# An antibody Fv against a DUF779 protein

The target is a DUF779 domain-containing protein from Betaproteobacteria, possibly one domain of a longer chain.

Target sequence: MEKTFTRIDTTEAADTLIDSLKEKYGEIIFHQSGGCCDGSAPMCYPKGEFYLGGSDVEVGITHGIHFYMGASQFSYWEHTHLTLDAIPGNGGQFSLENGTGMRFIIRSRLYSDEEWAYLSQHPAKHCE

Starting design: VH: QVQLVQSGAEVKETGESLNISCKVSGNSFTGLPISWVRQMPGNGLEWMGRIYPGGSSTNYRPSFQGHVTISADKSTSTAYLQWRSLKASDTAMYYCARPGMISSSSDPNRQVFPIWGQGTMVTVSS VL: EIVMTQSPLTLPVTPGAPASISCRSSQSLLLSNGDNVLDWYLQKPGQSPQLLIYLAKNRASGVPDRFSGSGSGTDFTLKISRVEAEDVGVYYCMQSFDLTDFGQGTRLEIK

In silico complex, binder last:
């Protein structure tokens, strides 16, 4: 049985918030914000109302949801495993969890050597 | 599926007031703005301004500032374009447009318009 | 205000032939991440505008691959590799780098 590793996972708290948002809005996606004005945060959007550019990379799929970020930002985080979590607070102005009393956050750690050996041979997909 | 449904065509006289509407239907989140776009007969598209229905923030193209009022009713998901006193030069097709957000900008004012209303024709006789 | 200048204003094309439409902005539309805030719309006769290309190069959902966008900074091009009868209408470029401005439009006609 061959070991596999992921670039992104979710916590149970994030899974719960995701499920509630999917029930209300249907298909959703995540995009890691890279802008200085709203900070670097995971933003949740309805799939049909957010437009990915050619500079976006799919980091992975977790809990049935696609997670993207800009290529330059992905390069900076390339050696880093991400965990999407949810904590009390307010989401970003245009993120779907705004006003629910919860907000998404990203937690990070470096890959182990075993994880990196696998992931370096399984590159993330670039959009378009 | 999100749709924008505009009020019907209007025939008015110079000096009259007018309020036309754009209702957002379907399951759509409320933070995104609505823009108004004018198309004079035989001419191209002109962005007039936008409003954020969740707040009172409005941005106008300077040439339209003070001539029209853009407003919204959050409870009905409806945006409005209003004139206090119409001019013959206000004869045009008026579209509302709902933006999608683009990934390469955190500025909410940088937008693409994938969704448009059907248009409201306004005819102003002198 | 950013002035958006399209050329040509009228483009008669033989069916099956390629077409090219130019759009020039009075200032750069290039973001620091390398994307350009320039979009293309088609308004078919009697219809509302519809999105074709966003961020200069990306086709919107459902847009045939015979449509392509290119350019950067102040100079942008929309190309149609093989014009079909359904492509008739007016093409607009639009910037949303600072507020929003449209080009004058290019009327594509079948001759």
């Amino acid at each position: 049985m061959e070991k596999t590793f992921t670039r992104i996972d979710t916590t149970e708290a994030a899974d719960t918030l995701i499920d509630s948002l999917k029930e209300k809005y249907g298909e959703i996606i995540f995009h890691q914000s890279g802008g200085c004005c709203d900070g670097s945060a995971p933003m949740c959007y309805p799939k049909g109302e957010f437009y990915l550019g050619g500079s976006d990379v799919e980091v992975g799929i977790t809990h049935g949801i696609h997670f993207y970020m800009g290529a330059s930002q992905f390069s900076y985080w390339e050696h880093t495993h991400l965990t999407l979590d949810a904590i009390p607070g307010n989401g970003g102005q245009f993120s779907l969890e705004n006003g629910t009393g919860m907000r998404f956050i990203i937690r990070s750690r470096l890959y182990s050597d075993e994880e990196w050996a696998y992931l370096s041979q399984h590159p993330a997909k670039h959009c378009e | 599926q999100v749709q924008l449904v505009q009020s019907g065509a209007e025939v008015k006289e110079t000096g009259e007031s007018l309020n036309i509407s754009c209702k957002v239907s379907g399951n759509s989140f409320t933070g995104l703005p609505i823009s108004w776009v004018r198309q004079m007969p035989g001419n191209g598209l002109e962005w007039m301004g936008r409003i954020y229905p969740g707040g009172s923030s409005t941005n106008y193209r300077p040439s339209f500032q003070g001539h029209v009022t853009i407003s919204a009713d959050k409870s009905t998901s409806t945006a409005y374009l209003q004139w206090r006193s119409l001019k013959a030069s206000d004869t045009a097709m008026y579209y509302c447009a709902r933006p999608g957000m683009i990934s390469s900008s955190s500025d909410p004012n940088r937008q693409v318009f994938p969704i448009w209303g059907q248009g409201t024709m306004v005819t102003v006789s002198s | 205000e950013i002035v958006m200048t399209q050329s040509p204003l009228t483009l008669p094309v033989t069916p099956g032939a390629p077409a090219s439409i130019s759009c020039r902005s009075s200032q750069s539309l290039l973001l620091s991440n390398g994307d350009n805030v320039l979009d293309w719309y088609l308004q078919k006769p009697g219809q509302s505008p519809q999105l074709l290309i966003y961020l200069a190069k990306n086709r919107a959902s459902g847009v045939p691959d015979r449509f392509s966008g290119s350019g950067s900074g102040t100079d942008f091009t929309l190309k149609i590799s093989r014009v079909e009868a359904e492509d008739v209408g007016v093409y607009y470029c639009m910037q949303s780098f600072d507020l929003t401005d449209f080009g004058q439009g290019t009327r594509l006609e079948i001759k």

The site considered here combines strand and loop residues between Y45 and D56, the Q93 to L96 loop, strand residue H31, and helical K24 and Y25. Binder residues carry a VH or VL label, all others are the target's, and numbering is sequential along each chain. Every structure and binding effect below is a computed estimate, and none has been measured.

Variant 1. The first substitution is I to K at VH position 102, in CDR-H3. The starting design has no reliable modelled placement, so the isoleucine has no known partners. Lysine is predicted to weaken binding and is dropped. The placement remains uncertain, leaving no contacts to explain why.

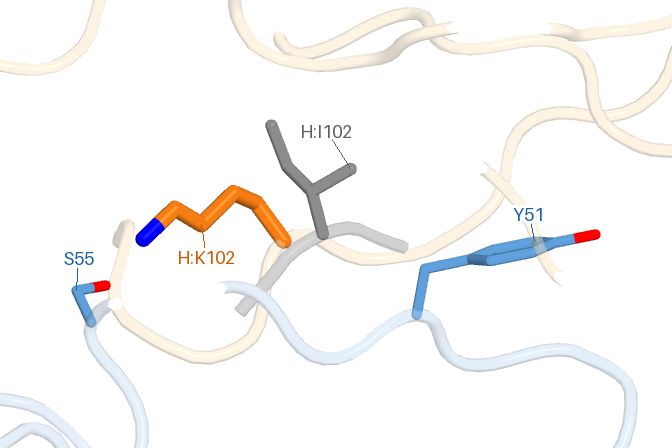
I to K at VH position 102 near target Y51 and S55, with the old side chain gray, the new one orange and target residues blue. These views use one predicted model apiece and draw its polar contacts as dashes; the text goes by what most predictions agree on, which may be fewer bonds.

Variant 2. Again from the start, F becomes L at VH position 29, in CDR-H1, where the old contacts are likewise unknown. Predicted binding strengthens greatly, making this the best design so far. The Fv now has a defined placement, with leucine against Y45, P46, E49, F94 and L96 and its backbone hydrogen-bonded to E49. This largely hydrophobic patch may accommodate a smaller, more flexible side chain better than a rigid ring.

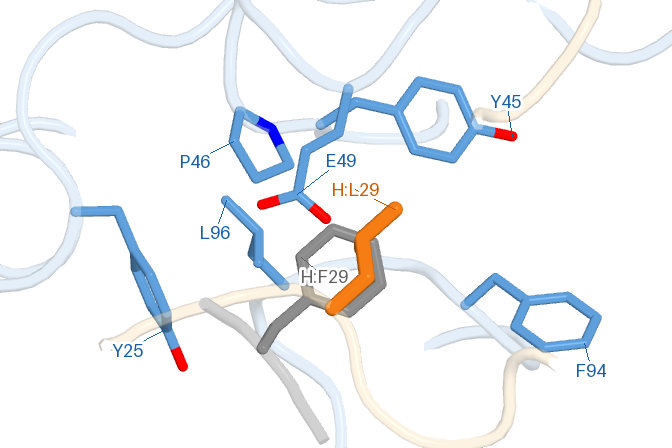
F to L at VH position 29, with target Y45, P46, E49, F94 and L96.

Variant 3. G changes to L at VH position 31, where glycine only grazes F94. The substitution is predicted to weaken binding, so glycine stays. Leucine does rest against F94, and VL D35 gains a hydrogen bond to S55, but VH L29 loses Y45 and E49, backbone bond included. The added bulk probably displaces its neighbour.

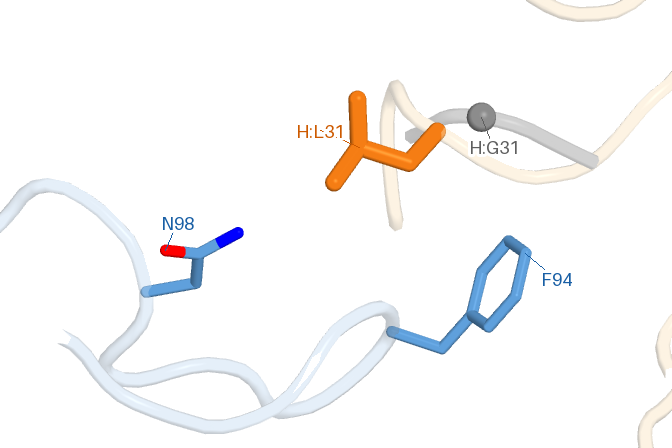
G to L at VH position 31, with target F94 and N98.

Variant 4. Four VH substitutions arrive together in CDR-H3: P to G at position 99, G to A at 100, M to K at 101 and V to I at 112. VH P99 and V112 have no lasting contacts, and VH G100 just brushes E49 and Y51. VH M101 lies against Y45, F50 and F94 and pairs its backbone with those of E49 and Y51. The set is predicted to strengthen binding, and all four are carried forward. Alanine now presses on E49 and Y51, isoleucine reaches Y51, and the new glycine stays out of contact. Lysine keeps the backbone pairing, Y45 and F50. CDR-H1 shifts toward Y25, while VH L29 leaves Y45 and P46. Closer packing around Y51 may help, though no single substitution can be credited.

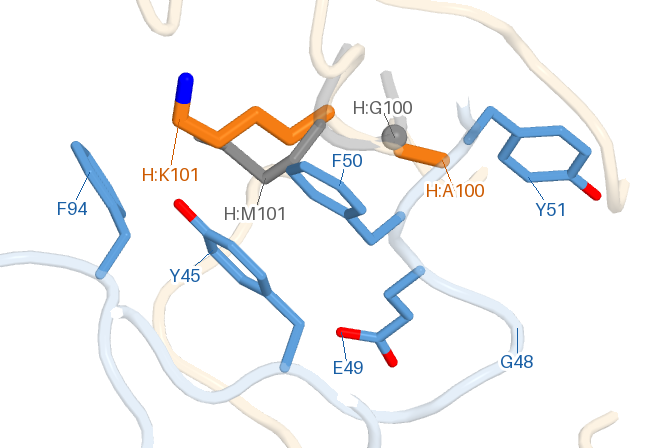
M to K at VH position 101 and G to A at VH position 100, with target Y45, E49, F50, Y51 and F94.

Variant 5. Next comes A to V at VH position 100, whose alanine sits against E49 and Y51. Valine is predicted to weaken binding sharply, and alanine is retained. The Fv can no longer be placed with confidence. A branched side chain plausibly crowds the backbone pairing next door.

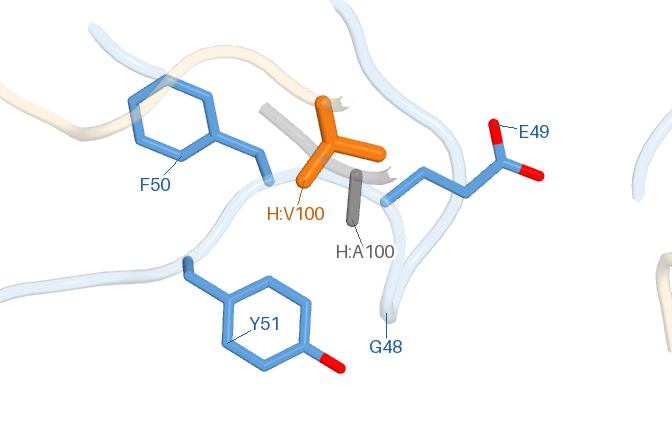
A to V at VH position 100, with target G48 through Y51.

Variant 6. The same alanine, touching E49 and Y51, is replaced: A to P at VH position 100. A large loss of binding is predicted, and proline is rejected. It still touches both residues, while CDR-H1 trades contacts with Y25 for others with K24, P46 and E49. These changes do not clearly explain the loss, although the ring may strain the loop.

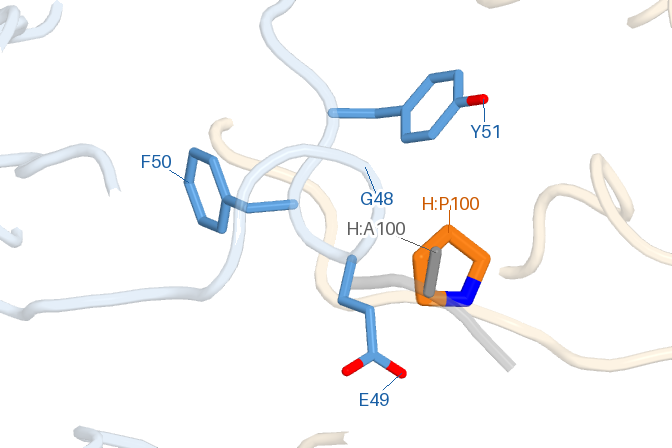
A to P at VH position 100, with target G48 through Y51.

Variant 7. In CDR-L1, D becomes N at VL position 35. The aspartate lies against G53 and hydrogen-bonds to the G54 backbone. This is predicted to weaken binding greatly, so aspartate remains. Asparagine bonds to S55 instead, and VL Y54 gains a bond to the L52 backbone. The two side chains are similar in size, suggesting that the carboxylate matters, perhaps as a stronger acceptor for a backbone NH.

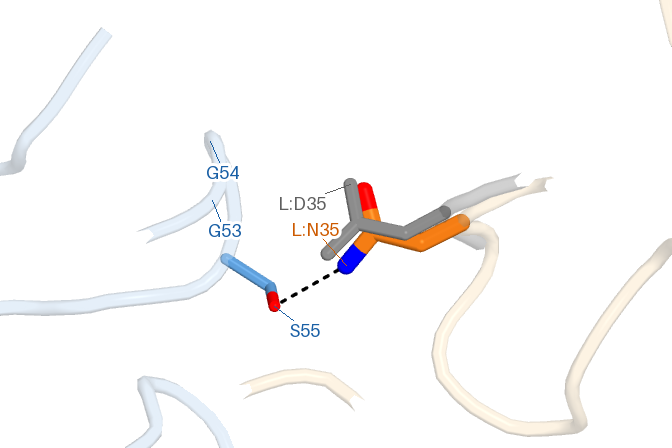
D to N at VL position 35, with target G53, G54 and S55.

Variant 8. S changes to L at VH position 103. Serine touches H31, F50 and L52, pairs its backbone with Y51, and hydrogen-bonds to D56 and the G53 backbone. Predicted binding falls steeply, and the substitution is discarded. Leucine keeps the pairing and meets H31, Y45, F50 and Y51, but the bonds to G53 and D56 vanish and CDR-H1 shifts. Hydrophobic contact apparently cannot replace a small hydroxyl group here.

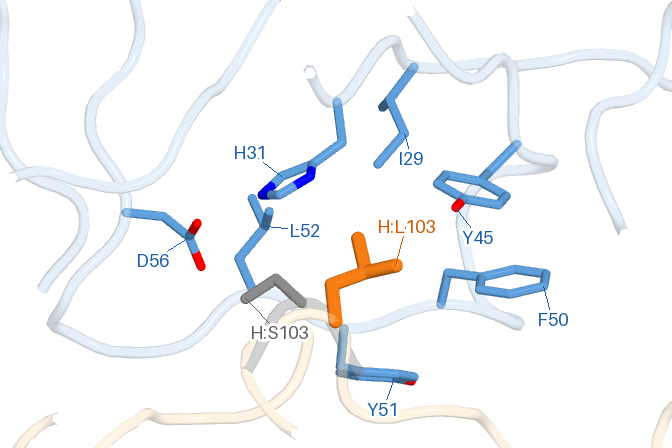
S to L at VH position 103, with target H31, Y45, F50, Y51, L52 and D56.

Variant 9. L becomes W at VH position 32, where leucine contacts E49 and F94. Tryptophan is predicted to weaken binding and is not kept. It touches Y45 and F94 but not E49, and VH N27, S28 and T30 lose their contacts with Y25. The large ring probably pushes CDR-H1 out of position.

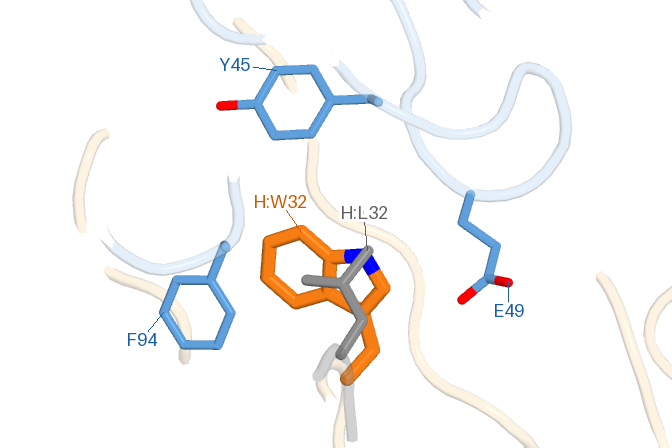
L to W at VH position 32, with target Y45, E49 and F94.

Variant 10. A changes to N at VH position 100, again the residue against E49 and Y51. The prediction is much weaker binding, so alanine stays. As with valine, no dependable placement emerges. A polar and a hydrophobic replacement both fare badly, which points to limited room.

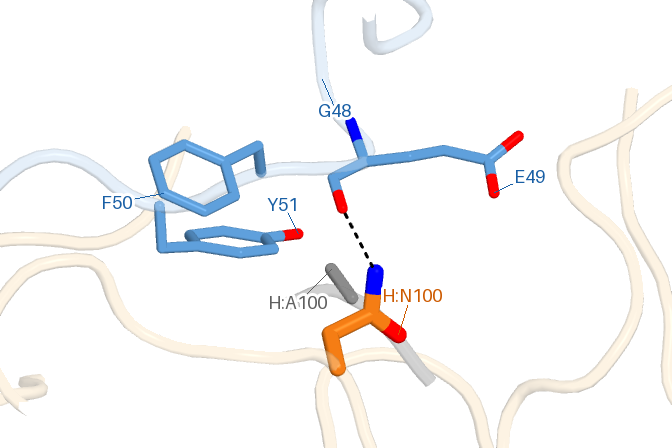
A to N at VH position 100, with target G48 through Y51.

Variant 11. G becomes S at VH position 31, where glycine makes only glancing contact with F94. Serine is predicted to strengthen binding, giving a new best design so far. It touches Q93 and F94 and hydrogen-bonds to the Q93 backbone. VH N27 and S28 gain bonds to K24 and E49, while several Y25 contacts go. Serine seems small enough to avoid the crowding inferred for leucine while adding a polar anchor.

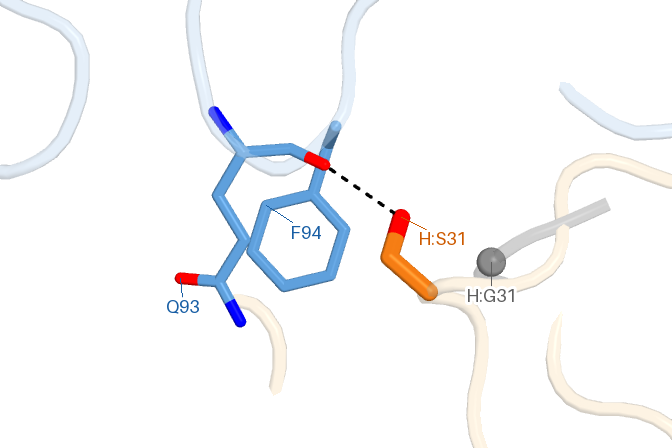
G to S at VH position 31, with target Q93 and F94.

Variant 12. D changes to L at VL position 35, the aspartate that meets G53 and bonds to G54. This is predicted to weaken binding severely and is set aside. Leucine finds no stable partner, VH S31 loses Q93, and VH Y52 loses F94. Together with the asparagine result, this suggests that the glycine-rich loop prefers a charged acceptor.

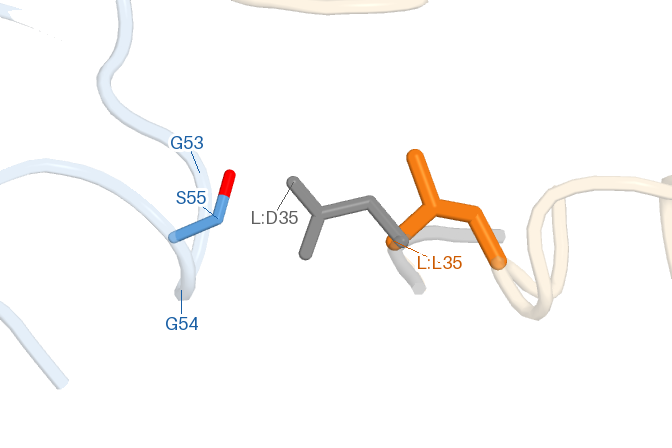
D to L at VL position 35, with target G53, G54 and S55.

Variant 13. This variant combines S to G at VH position 31, A to G at VH 100, I to L at VH 102 and D to N at VL 35. Beforehand, serine engages Q93 and F94, alanine E49 and Y51, and aspartate G53 and G54, while isoleucine skims F50 and Y51. Binding is predicted to weaken greatly, and none of the four is kept. Each new residue makes only faint contact, and VH Y52 and P108 leave F94. Earlier single substitutions implicate the loss of serine and aspartate, but the shares cannot be separated.

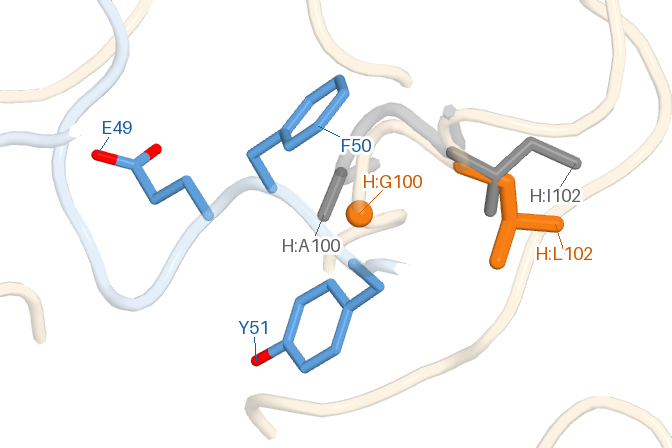
A to G at VH position 100 and I to L at VH position 102, with target E49, F50 and Y51.

Variant 14. In VH, N becomes M at position 27, S becomes L at 31, R becomes G at 98 and I becomes T at 102. The asparagine touches K24 and Y25 and bonds to the K24 backbone, and serine engages Q93 and F94. Arginine forms a salt bridge with E49, and isoleucine lightly meets F50 and Y51. Together these substitutions are predicted to weaken binding drastically, and they are dropped. The placement becomes uncertain. Removing several polar anchors at once is a plausible cause, with no single one established.

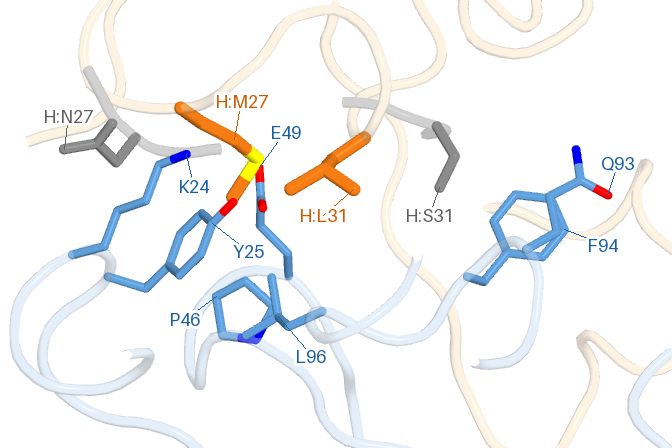
S to L at VH position 31 and N to M at VH position 27, overlaid on the earlier design's pose, with target K24, Y25, E49, Q93 and F94.

The best design overall is variant 11, which has a confidently modelled interface and is predicted to bind far more strongly than the start. It carries VH L29, S31, G99, A100, K101 and I112, with VL unchanged.

Final design: VH: QVQLVQSGAEVKETGESLNISCKVSGNSLTSLPISWVRQMPGNGLEWMGRIYPGGSSTNYRPSFQGHVTISADKSTSTAYLQWRSLKASDTAMYYCARGAKISSSSDPNRQIFPIWGQGTMVTVSS VL: EIVMTQSPLTLPVTPGAPASISCRSSQSLLLSNGDNVLDWYLQKPGQSPQLLIYLAKNRASGVPDRFSGSGSGTDFTLKISRVEAEDVGVYYCMQSFDLTDFGQGTRLEIK

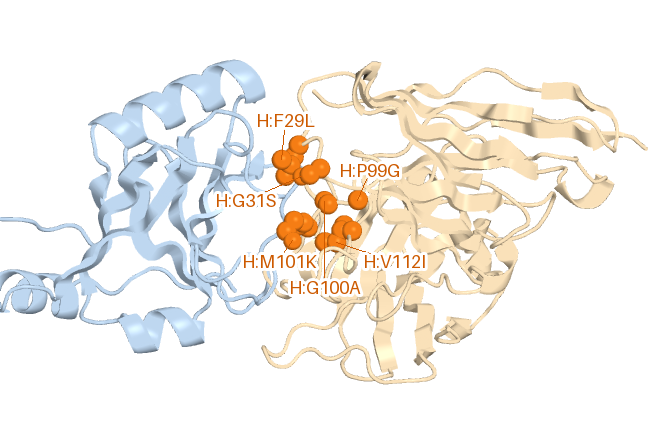
The whole final complex, with the target pale blue, the binder pale orange and side chains that differ from the start as orange spheres.

The predictions favor a CDR-H3 that pairs its backbone with E49 and Y51 through VH K101 and S103. Beside this pairing they favor a small alanine at VH 100, and a serine at VH 103 to bond with G53 and D56. VH R98 supplies a salt bridge to E49, though it is never tested alone. In CDR-H1, the preferred side chains are leucine at VH 29 against P46, F94 and L96, and serine at VH 31 for the Q93 backbone. At VL 35, aspartate suits the backbone of G54. The predictions argue against valine, proline or asparagine at VH 100, added bulk at VH 31, 32 or 103, and loss of the carboxylate at VL 35.